Engineer: The binder covers a largely helical surface of a Bacteroidota hemoglobin, where hydrophobic side chains are bordered by polar residues and loops.

The target sequence is: MTIQEINIVKRTWKLLRDVDPQLLGDVFYRRLFLTYPSVRPMFREPMTTQYHKFVDMLSLIVSRIDRPEEVMSEIAQLAQRHERYGVKPEHYPVVGETLLWTLEQGLGNQWNNDVKQAWEACYQTLVQAMLEKA

The starting minibinder, 68 residues long, is: DDDFDDPDDNFNVTEEQLETMPAPLLFIIAFLLFMFLLYARRTGASPRLQRKYRRLHRAALRALSRAA

Backbone model:
């Protein structure tokens, strides 16, 4: 990610953090459950816990995105204990679409192509770390 | 051997369920399990919960590899 992309992500995330965190989580999981109703029974009630985890995880990622080697090392360690599963990054647009749609809803008039591209780069960095050298 | 007494453990999927999921869904599940594992490490969740999420994340990636 470029320095400009990192700054856009951090600035827009700060705006989103002033919004109700339960709203962001609810928007994300609602879209997920509409697309794939079969996953809803896998989540225990109350869903408010999942909404908070989702927001806290994004805050963690955003807080470290300016030091990508540290974030990538921690993420890669988690993802790569037994690599070589043959999974390709280009097969995973669905989560990115859901996340970006959620951010667009939360940011409203602050959403533009530069913001979209910055968050796409953030998402791609995270997915590559999850699948890293897979 | 699930630990439902852990208040942070509110996502339940079995390895058998993972083996039957379509590839797009498996990717979402693998991503969520990865996020849950990272969160569990950051917040100091029990080693049992961390091992559960790590095991399931690997199983989801394995199932996704077969589906691709």
């Amino acid at each position: 990610m470029t320095i400009q992309e990192i700054n856009i992500v951090k600035r827009t995330w700060k705006l989103l953090r002033d919004v109700d965190p339960q709203l962001l989580g609810d928007v994300f999981y609602r879209r997920l459950f509409l697309t794939y109703p079969s996953v809803r029974p896998m989540f225990r009630e109350p869903m408010t816990t999942q909404y908070h985890k989702f927001v806290d995880m994004l805050s963690l990622i955003v807080s470290r995105i300016d030091r990508p080697e540290e974030v990538m090392s921690e993420i890669a360690q988690l993802a790569q204990r037994h690599e070589r599963y043959g999974v390709k990054p280009e097969h995973y647009p669905v989560v990115g679409e859901t996340l970006l749609w959620t951010l667009e809803q939360g940011l409203g008039n602050q959403w533009n192509n530069d913001v979209k591209q910055a968050w796409e780069a953030c998402y791609q960095t995270l997915v590559q770390a999850m699948l890293e050298k897979a | 051997d699930d630990d439902f007494d852990d208040p942070d453990d509110n996502f339940n999927v079995t390895e058998e369920q993972l083996e039957t999921m379509p590839a797009p869904l498996l990717f979402i599940i693998a991503f969520l399990l990865f996020m849950f594992l990272l969160y569990a490490r950051r917040t100091g969740a029990s080693p049992r919960l961390q091992r559960k999420y790590r095991r399931l994340h690997r199983a989801a990636l394995r199932a996704l590899s077969r589906a691709a």

How do they fit together?

Analyst: Every structure and outcome here is predicted, and none is measured. The binder's opening loop runs along target Met42 to Arg44, its second helix lies across the hydrophobic surface, and its third reaches the target loop around Tyr85.

Engineer: What happens with alanine in place of Asn12 and threonine in place of Phe27 in the binder?

Analyst: The pair is predicted to be tolerated, with no gain, so the start remains the working design. Position 12 bonds to target Met42 backbone to backbone, which alanine can also do. In the second helix, threonine keeps target Tyr92 but loses the ring's contacts with Val95, Val127 and Met130, at no evident net cost.

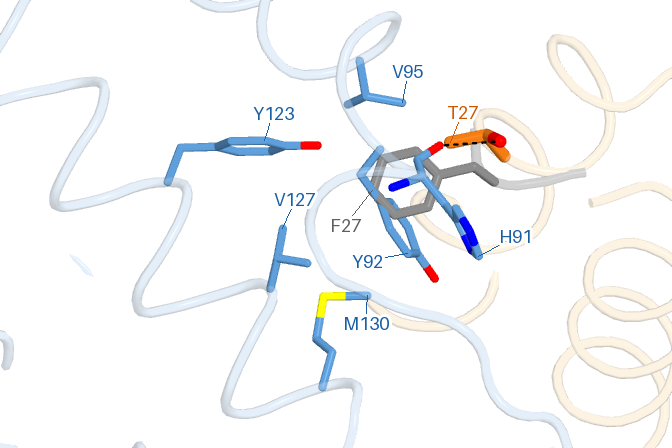
Threonine in place of Phe27 near target Tyr92 and Met130, with the old side chain gray, the new one orange and target residues blue. Here and below, any dashes link polar atoms that lie close in one sampled model; the description keeps to bonds found in a majority of the models.

Engineer: And threonine in place of Phe27 with glutamate in place of Phe11?

Analyst: That variant ranks worse and has no reliable pose. The binder's loop residue Phe11 rests against target Met42 and Phe43. Since the threonine is tolerated in the previous pairing, putting a charge on this hydrophobic patch is the likelier cause.

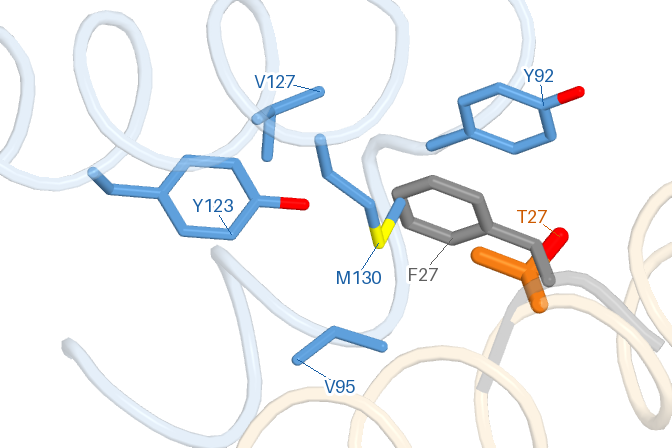
Threonine in place of Phe27, overlaid on the earlier pose near target Tyr92 and Val95.

Engineer: What about valine in place of Arg41?

Analyst: Predicted binding is weaker. Arg41, in the binder's second helix, lies against target Leu78. Valine is shorter and less suited to a helix, either of which may matter, but its placement is uncertain.

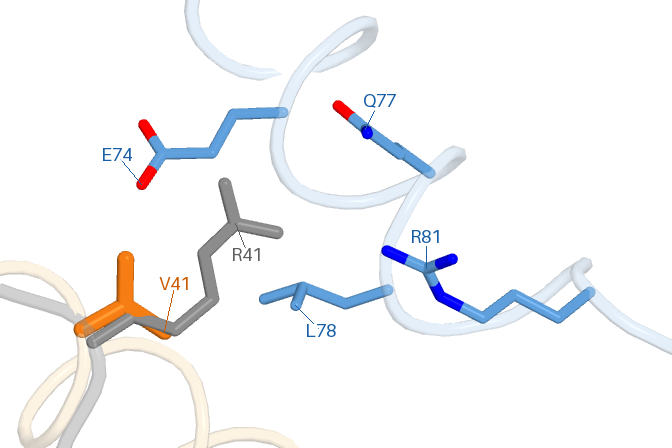
Valine in place of Arg41, overlaid on the earlier pose near target Glu74 and Leu78.

Engineer: Suppose it is methionine in place of Arg41, plus glutamine in place of Asp9?

Analyst: This scores below the working design, with no dependable pose. The original residues supply the contact with target Leu78 and a backbone hydrogen bond to target Arg44. Both replacements for Arg41 remove its charge, a possible shared cause, though the loop substitution could contribute.

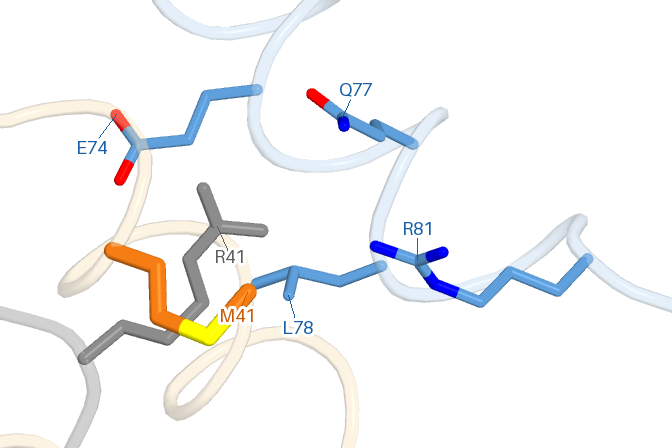
Methionine in place of Arg41, overlaid on the earlier pose near target Glu74 and Leu78.

Engineer: How about methionine in place of Ile29 and glutamine in place of Ala68?

Analyst: Predicted affinity increases, and both enter the working design. In the second helix, Ile29 only grazes target Val39, whereas methionine reaches Phe43. At the binder's end, glutamine turns a glancing contact with target His91 into hydrogen bonds to His91 and the Gly86 backbone, plus packing against Val87. Either substitution could supply the gain.

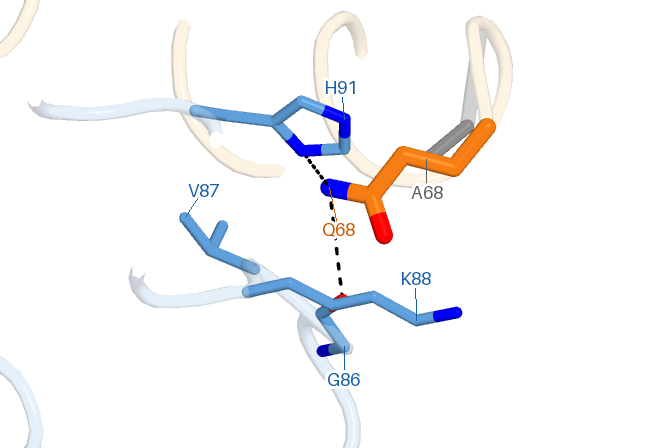
Glutamine in place of Ala68 beside target Gly86, Val87 and His91.

Engineer: Then isoleucine in place of Gln68?

Analyst: It ranks worse, so glutamine stays. Isoleucine still touches target Val87 and His91 but forms neither hydrogen bond, suggesting that the amide matters beyond filling space.

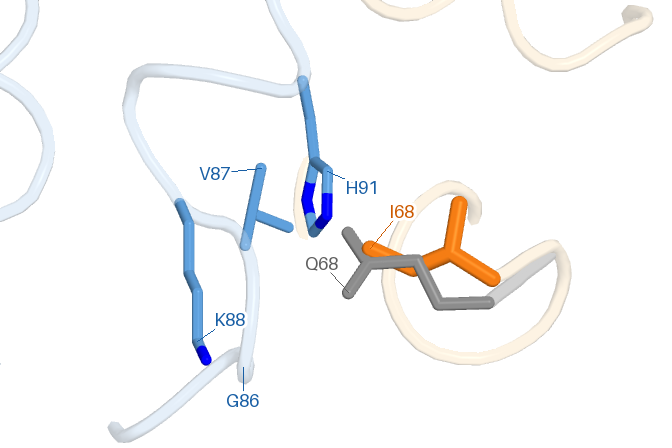
Isoleucine in place of Gln68 beside target Gly86, Val87 and His91.

Engineer: What does methionine in place of Phe31 do?

Analyst: The variant scores about level and is not kept. The second-helix ring contacts target Phe54, Val95, Leu126 and Met130, while methionine merely brushes Val95. The contacts do not explain why that loss costs so little.

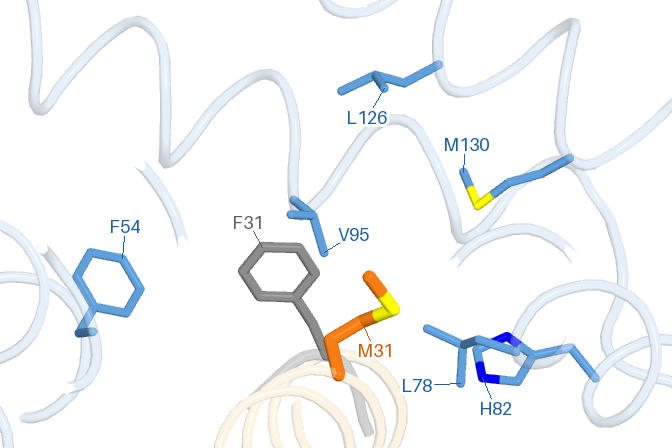
Methionine in place of Phe31 among target Phe54, Val95, Leu126 and Met130.

Engineer: And threonine in place of Arg58?

Analyst: Predicted binding is far weaker. Arg58 reaches from the binder's third helix to target Gln80. A short, branched threonine may fail to span that gap, though there is no trustworthy pose to confirm it.

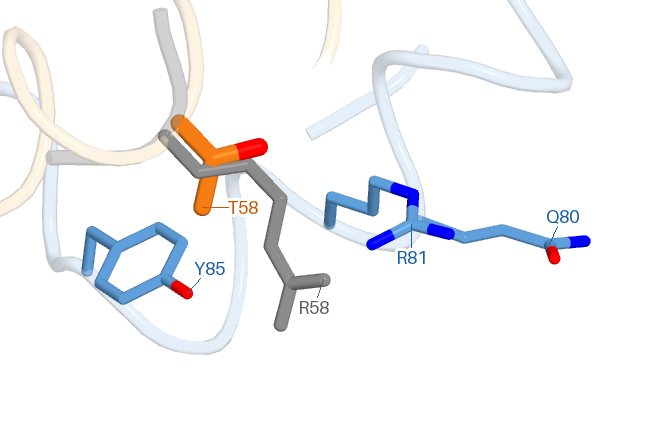
Threonine in place of Arg58 near target Gln80, Arg81 and Tyr85.

Engineer: What of tryptophan in place of Asp9 with methionine in place of Gln17?

Analyst: Together they are predicted to be very damaging. Binder Asp9 has a backbone hydrogen bond with target Arg44, and Gln17, in the first helix, touches target Met42. A bulky ring might distort the loop, but the pose is unresolved and the effects cannot be separated.

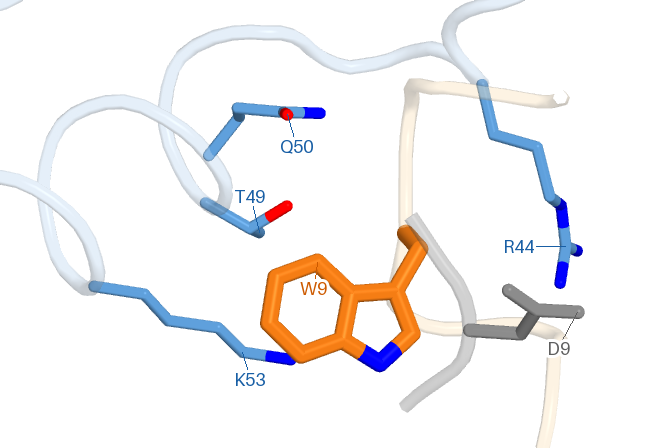
Tryptophan in place of Asp9, overlaid on the earlier pose near target Arg44 and Lys53.

Engineer: How do tyrosine in place of Pro24 and methionine in place of Leu61 fare?

Analyst: They score far below the working design, without a reliable placement. Pro24 in the second helix meets target Val94, and Leu61 in the third meets target Tyr85. The new tyrosine may crowd its site, or flexible methionine may fit less snugly.

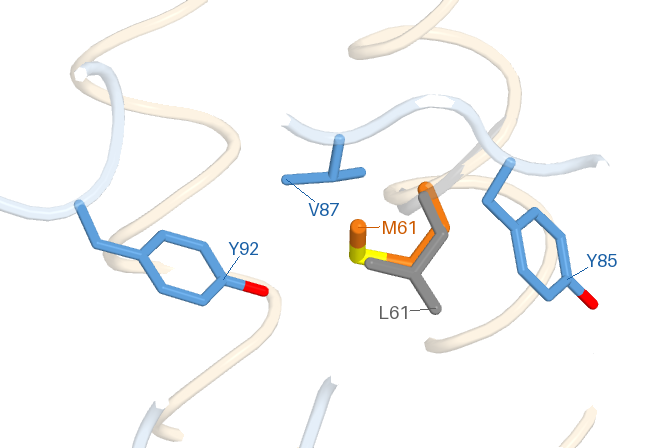
Methionine in place of Leu61, overlaid on the earlier pose near target Tyr85 and Val87.

Engineer: And alanine in place of Asp8, alone?

Analyst: Predicted affinity decreases sharply, and the pose becomes uncertain. Binder Asp8 has a backbone hydrogen bond to target Lys53, which alanine could in principle keep. I infer that the carboxylate shapes the loop or complements the positive charge of target Lys53 and Arg44.

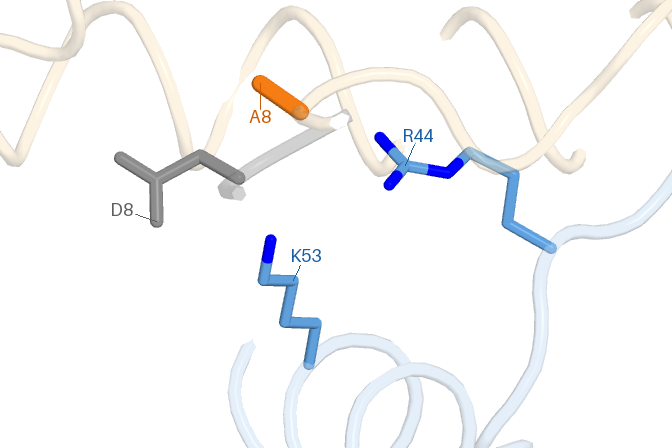
Alanine in place of Asp8, overlaid on the earlier pose near target Arg44 and Lys53.

Engineer: What follows from asparagine in place of Leu38?

Analyst: Predicted binding is stronger, and this becomes the working design. Leucine touches target Met57, Glu74 and Leu78, while asparagine keeps only Leu78. Elsewhere in the second helix, binder Phe27 regains target Val127 and Met130, and binder Met29 gains target Val39, although some contacts near the binder's start disappear. The polar residue may let the helix settle differently.

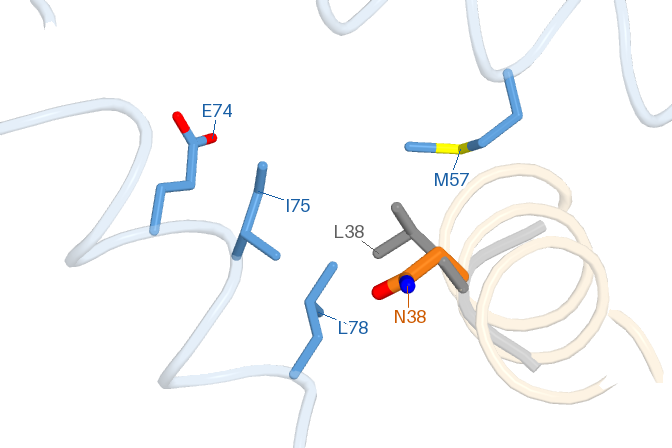
Asparagine in place of Leu38 among target Met57, Glu74 and Leu78.

Engineer: What about aspartate in place of Asn12 with alanine in place of Phe27?

Analyst: That ranks far worse. Aspartate keeps the backbone bond to target Met42, but alanine holds only target Tyr92, losing Val87, Val127 and Met130. Binder Phe31 also loses packing. Since threonine at 27 is tolerated in an earlier pairing, ring loss may not be the whole cause, and the new charge could contribute.

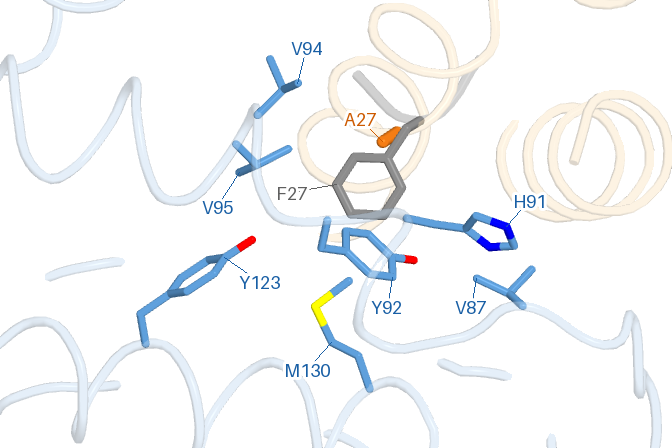
Alanine in place of Phe27 near target Val87, Tyr92 and Met130.

Engineer: And leucine in place of Asp9 with methionine in place of Leu64?

Analyst: Modelled binding is much weaker, with no settled pose. Binder Asp9 lies against target Arg44, and Leu64, in the third helix, against target Val87. Each variant replacing Asp9 loses ground, hinting that its charge is useful, but each carries a second substitution.

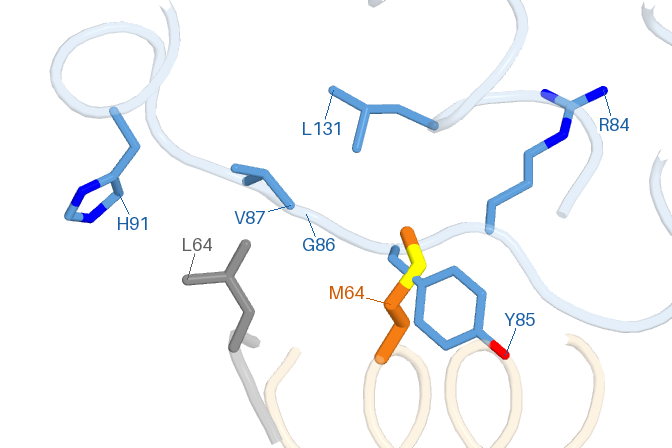
Methionine in place of Leu64, overlaid on the earlier pose near target Tyr85 and Val87.

Engineer: How does tryptophan in place of Asn12 do?

Analyst: It is predicted to be severely damaging. Asparagine pairs its backbone with that of target Met42, while the variant cannot be placed with confidence. So large a ring probably obstructs the close approach of the two loops.

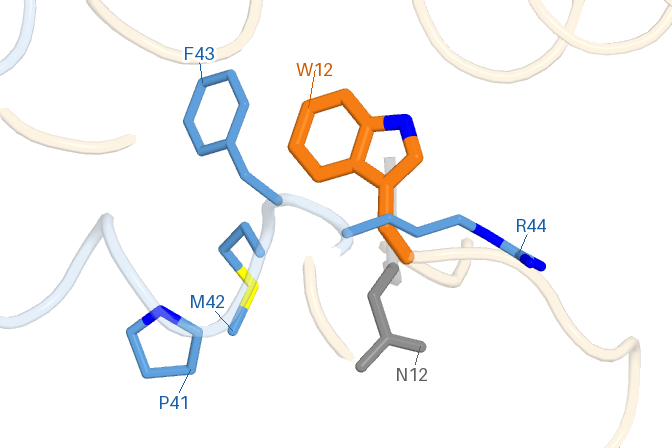
Tryptophan in place of Asn12, overlaid on the earlier pose near target Pro41 and Met42.

Engineer: And glutamine in place of Asn12 with arginine in place of Leu61?

Analyst: The pair scores below the working design. Glutamine keeps the bond to target Met42 and adds others to the Pro41 and Phe43 backbones. Arginine keeps target Tyr85 and bonds to the Met130 and Leu131 backbones. These added contacts do not explain the decline, though burying flexible polar groups may cost more than it returns.

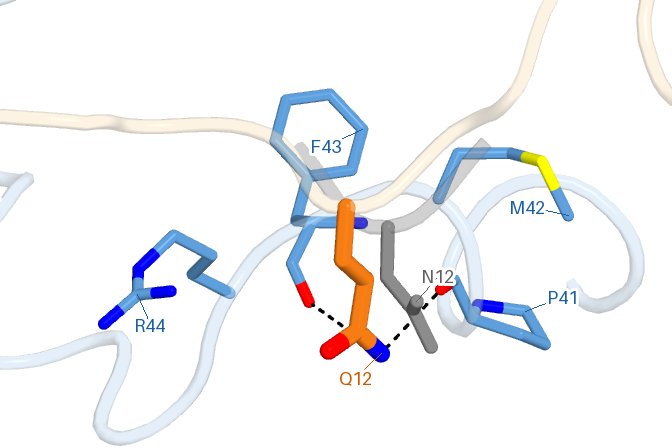
Glutamine in place of Asn12 beside target Pro41, Met42 and Phe43.

Engineer: What happens with asparagine in place of Phe36?

Analyst: It is predicted to be advantageous and joins the working design. This second-helix position trades packing against target Lys53 and Phe54 for a hydrogen bond to Gln50. Binder Asn10 loses its backbone bond to that glutamine but gains a bond to target Thr49, and binder Asn12 gains one to target Pro41. A small amide seems to suit this partly polar edge.

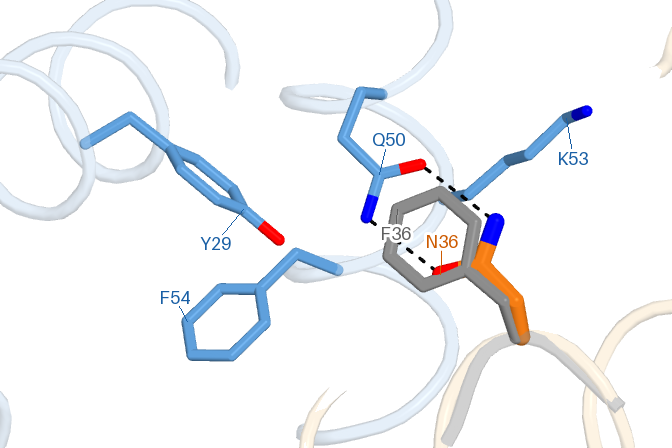
Asparagine in place of Phe36 near target Gln50, Lys53 and Phe54.

Engineer: What about methionine in place of Leu37?

Analyst: Predicted affinity is essentially unchanged, and leucine stays. It touches target Leu78 from the second helix, whereas methionine finds no consistent partner, so that contact appears dispensable.

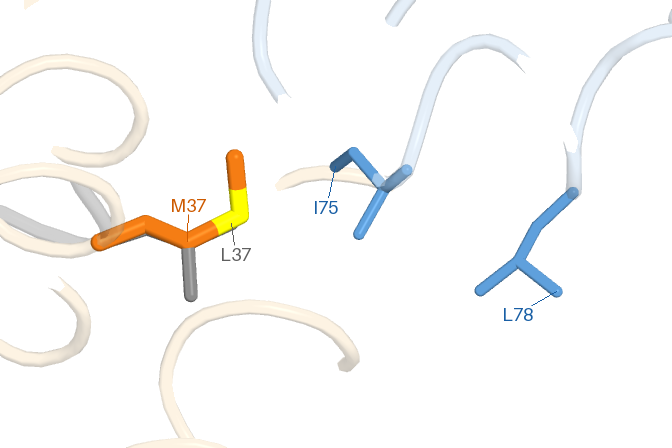
Methionine in place of Leu37 near target Ile75 and Leu78.

Engineer: And valine in place of Pro24?

Analyst: It ranks about the same and is not carried forward. Both residues rest against target Tyr36, and binder Phe27 picks up target Val95. Either compact, nonpolar side chain seems adequate.

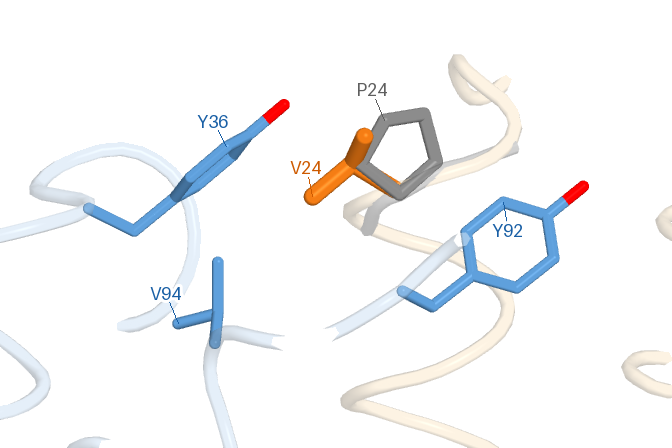
Valine in place of Pro24 near target Tyr36, Tyr92 and Val94.

Engineer: Which design ranks best overall?

Analyst: It has methionine in place of Ile29, asparagine in place of both Phe36 and Leu38, and glutamine in place of Ala68. It ranks far better than the start, with a confidently predicted interface.

Its sequence is: DDDFDDPDDNFNVTEEQLETMPAPLLFIMAFLLFMNLNYARRTGASPRLQRKYRRLHRAALRALSRAQ

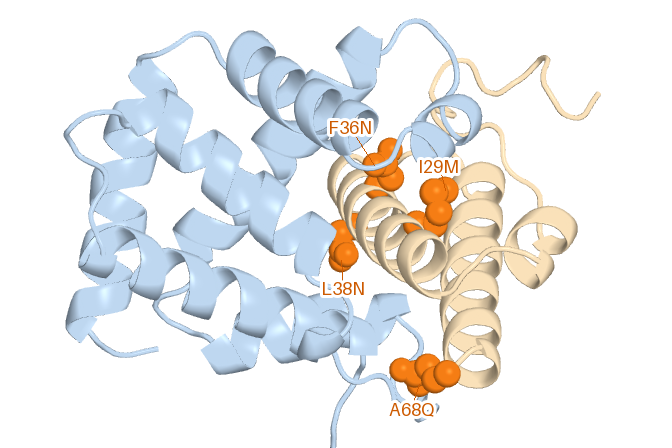
The final complex, with the target pale blue, the binder pale orange and side chains that differ from the start as orange spheres.

Engineer: So what does this target want from a binder?

Analyst: The predictions favor a hydrophobic helix face with polar edges. Binder Phe27, Ile28, Phe31, Leu32, Phe34 and Met35 cover the nonpolar center, although positions 27 and 31 show some latitude. Small amides are favored at 36, beside target Gln50, and at 38. Methionine at 29 and glutamine at 68 are favored as a pair, with the glutamine bonding to the target's Gly86 backbone.

On the flanks, the predictions favor keeping binder Asp8 near target Lys53, the long, charged Arg41 and Arg58 near target Leu78 and Gln80, and probably the binder's Asp9 and aromatic Phe11. Position 12 appears to need a modest side chain that lets its backbone pair with target Met42. They argue against tryptophan there, isoleucine at 68, removing the charges at 8, 41 or 58, and assuming that more contacts make a better design.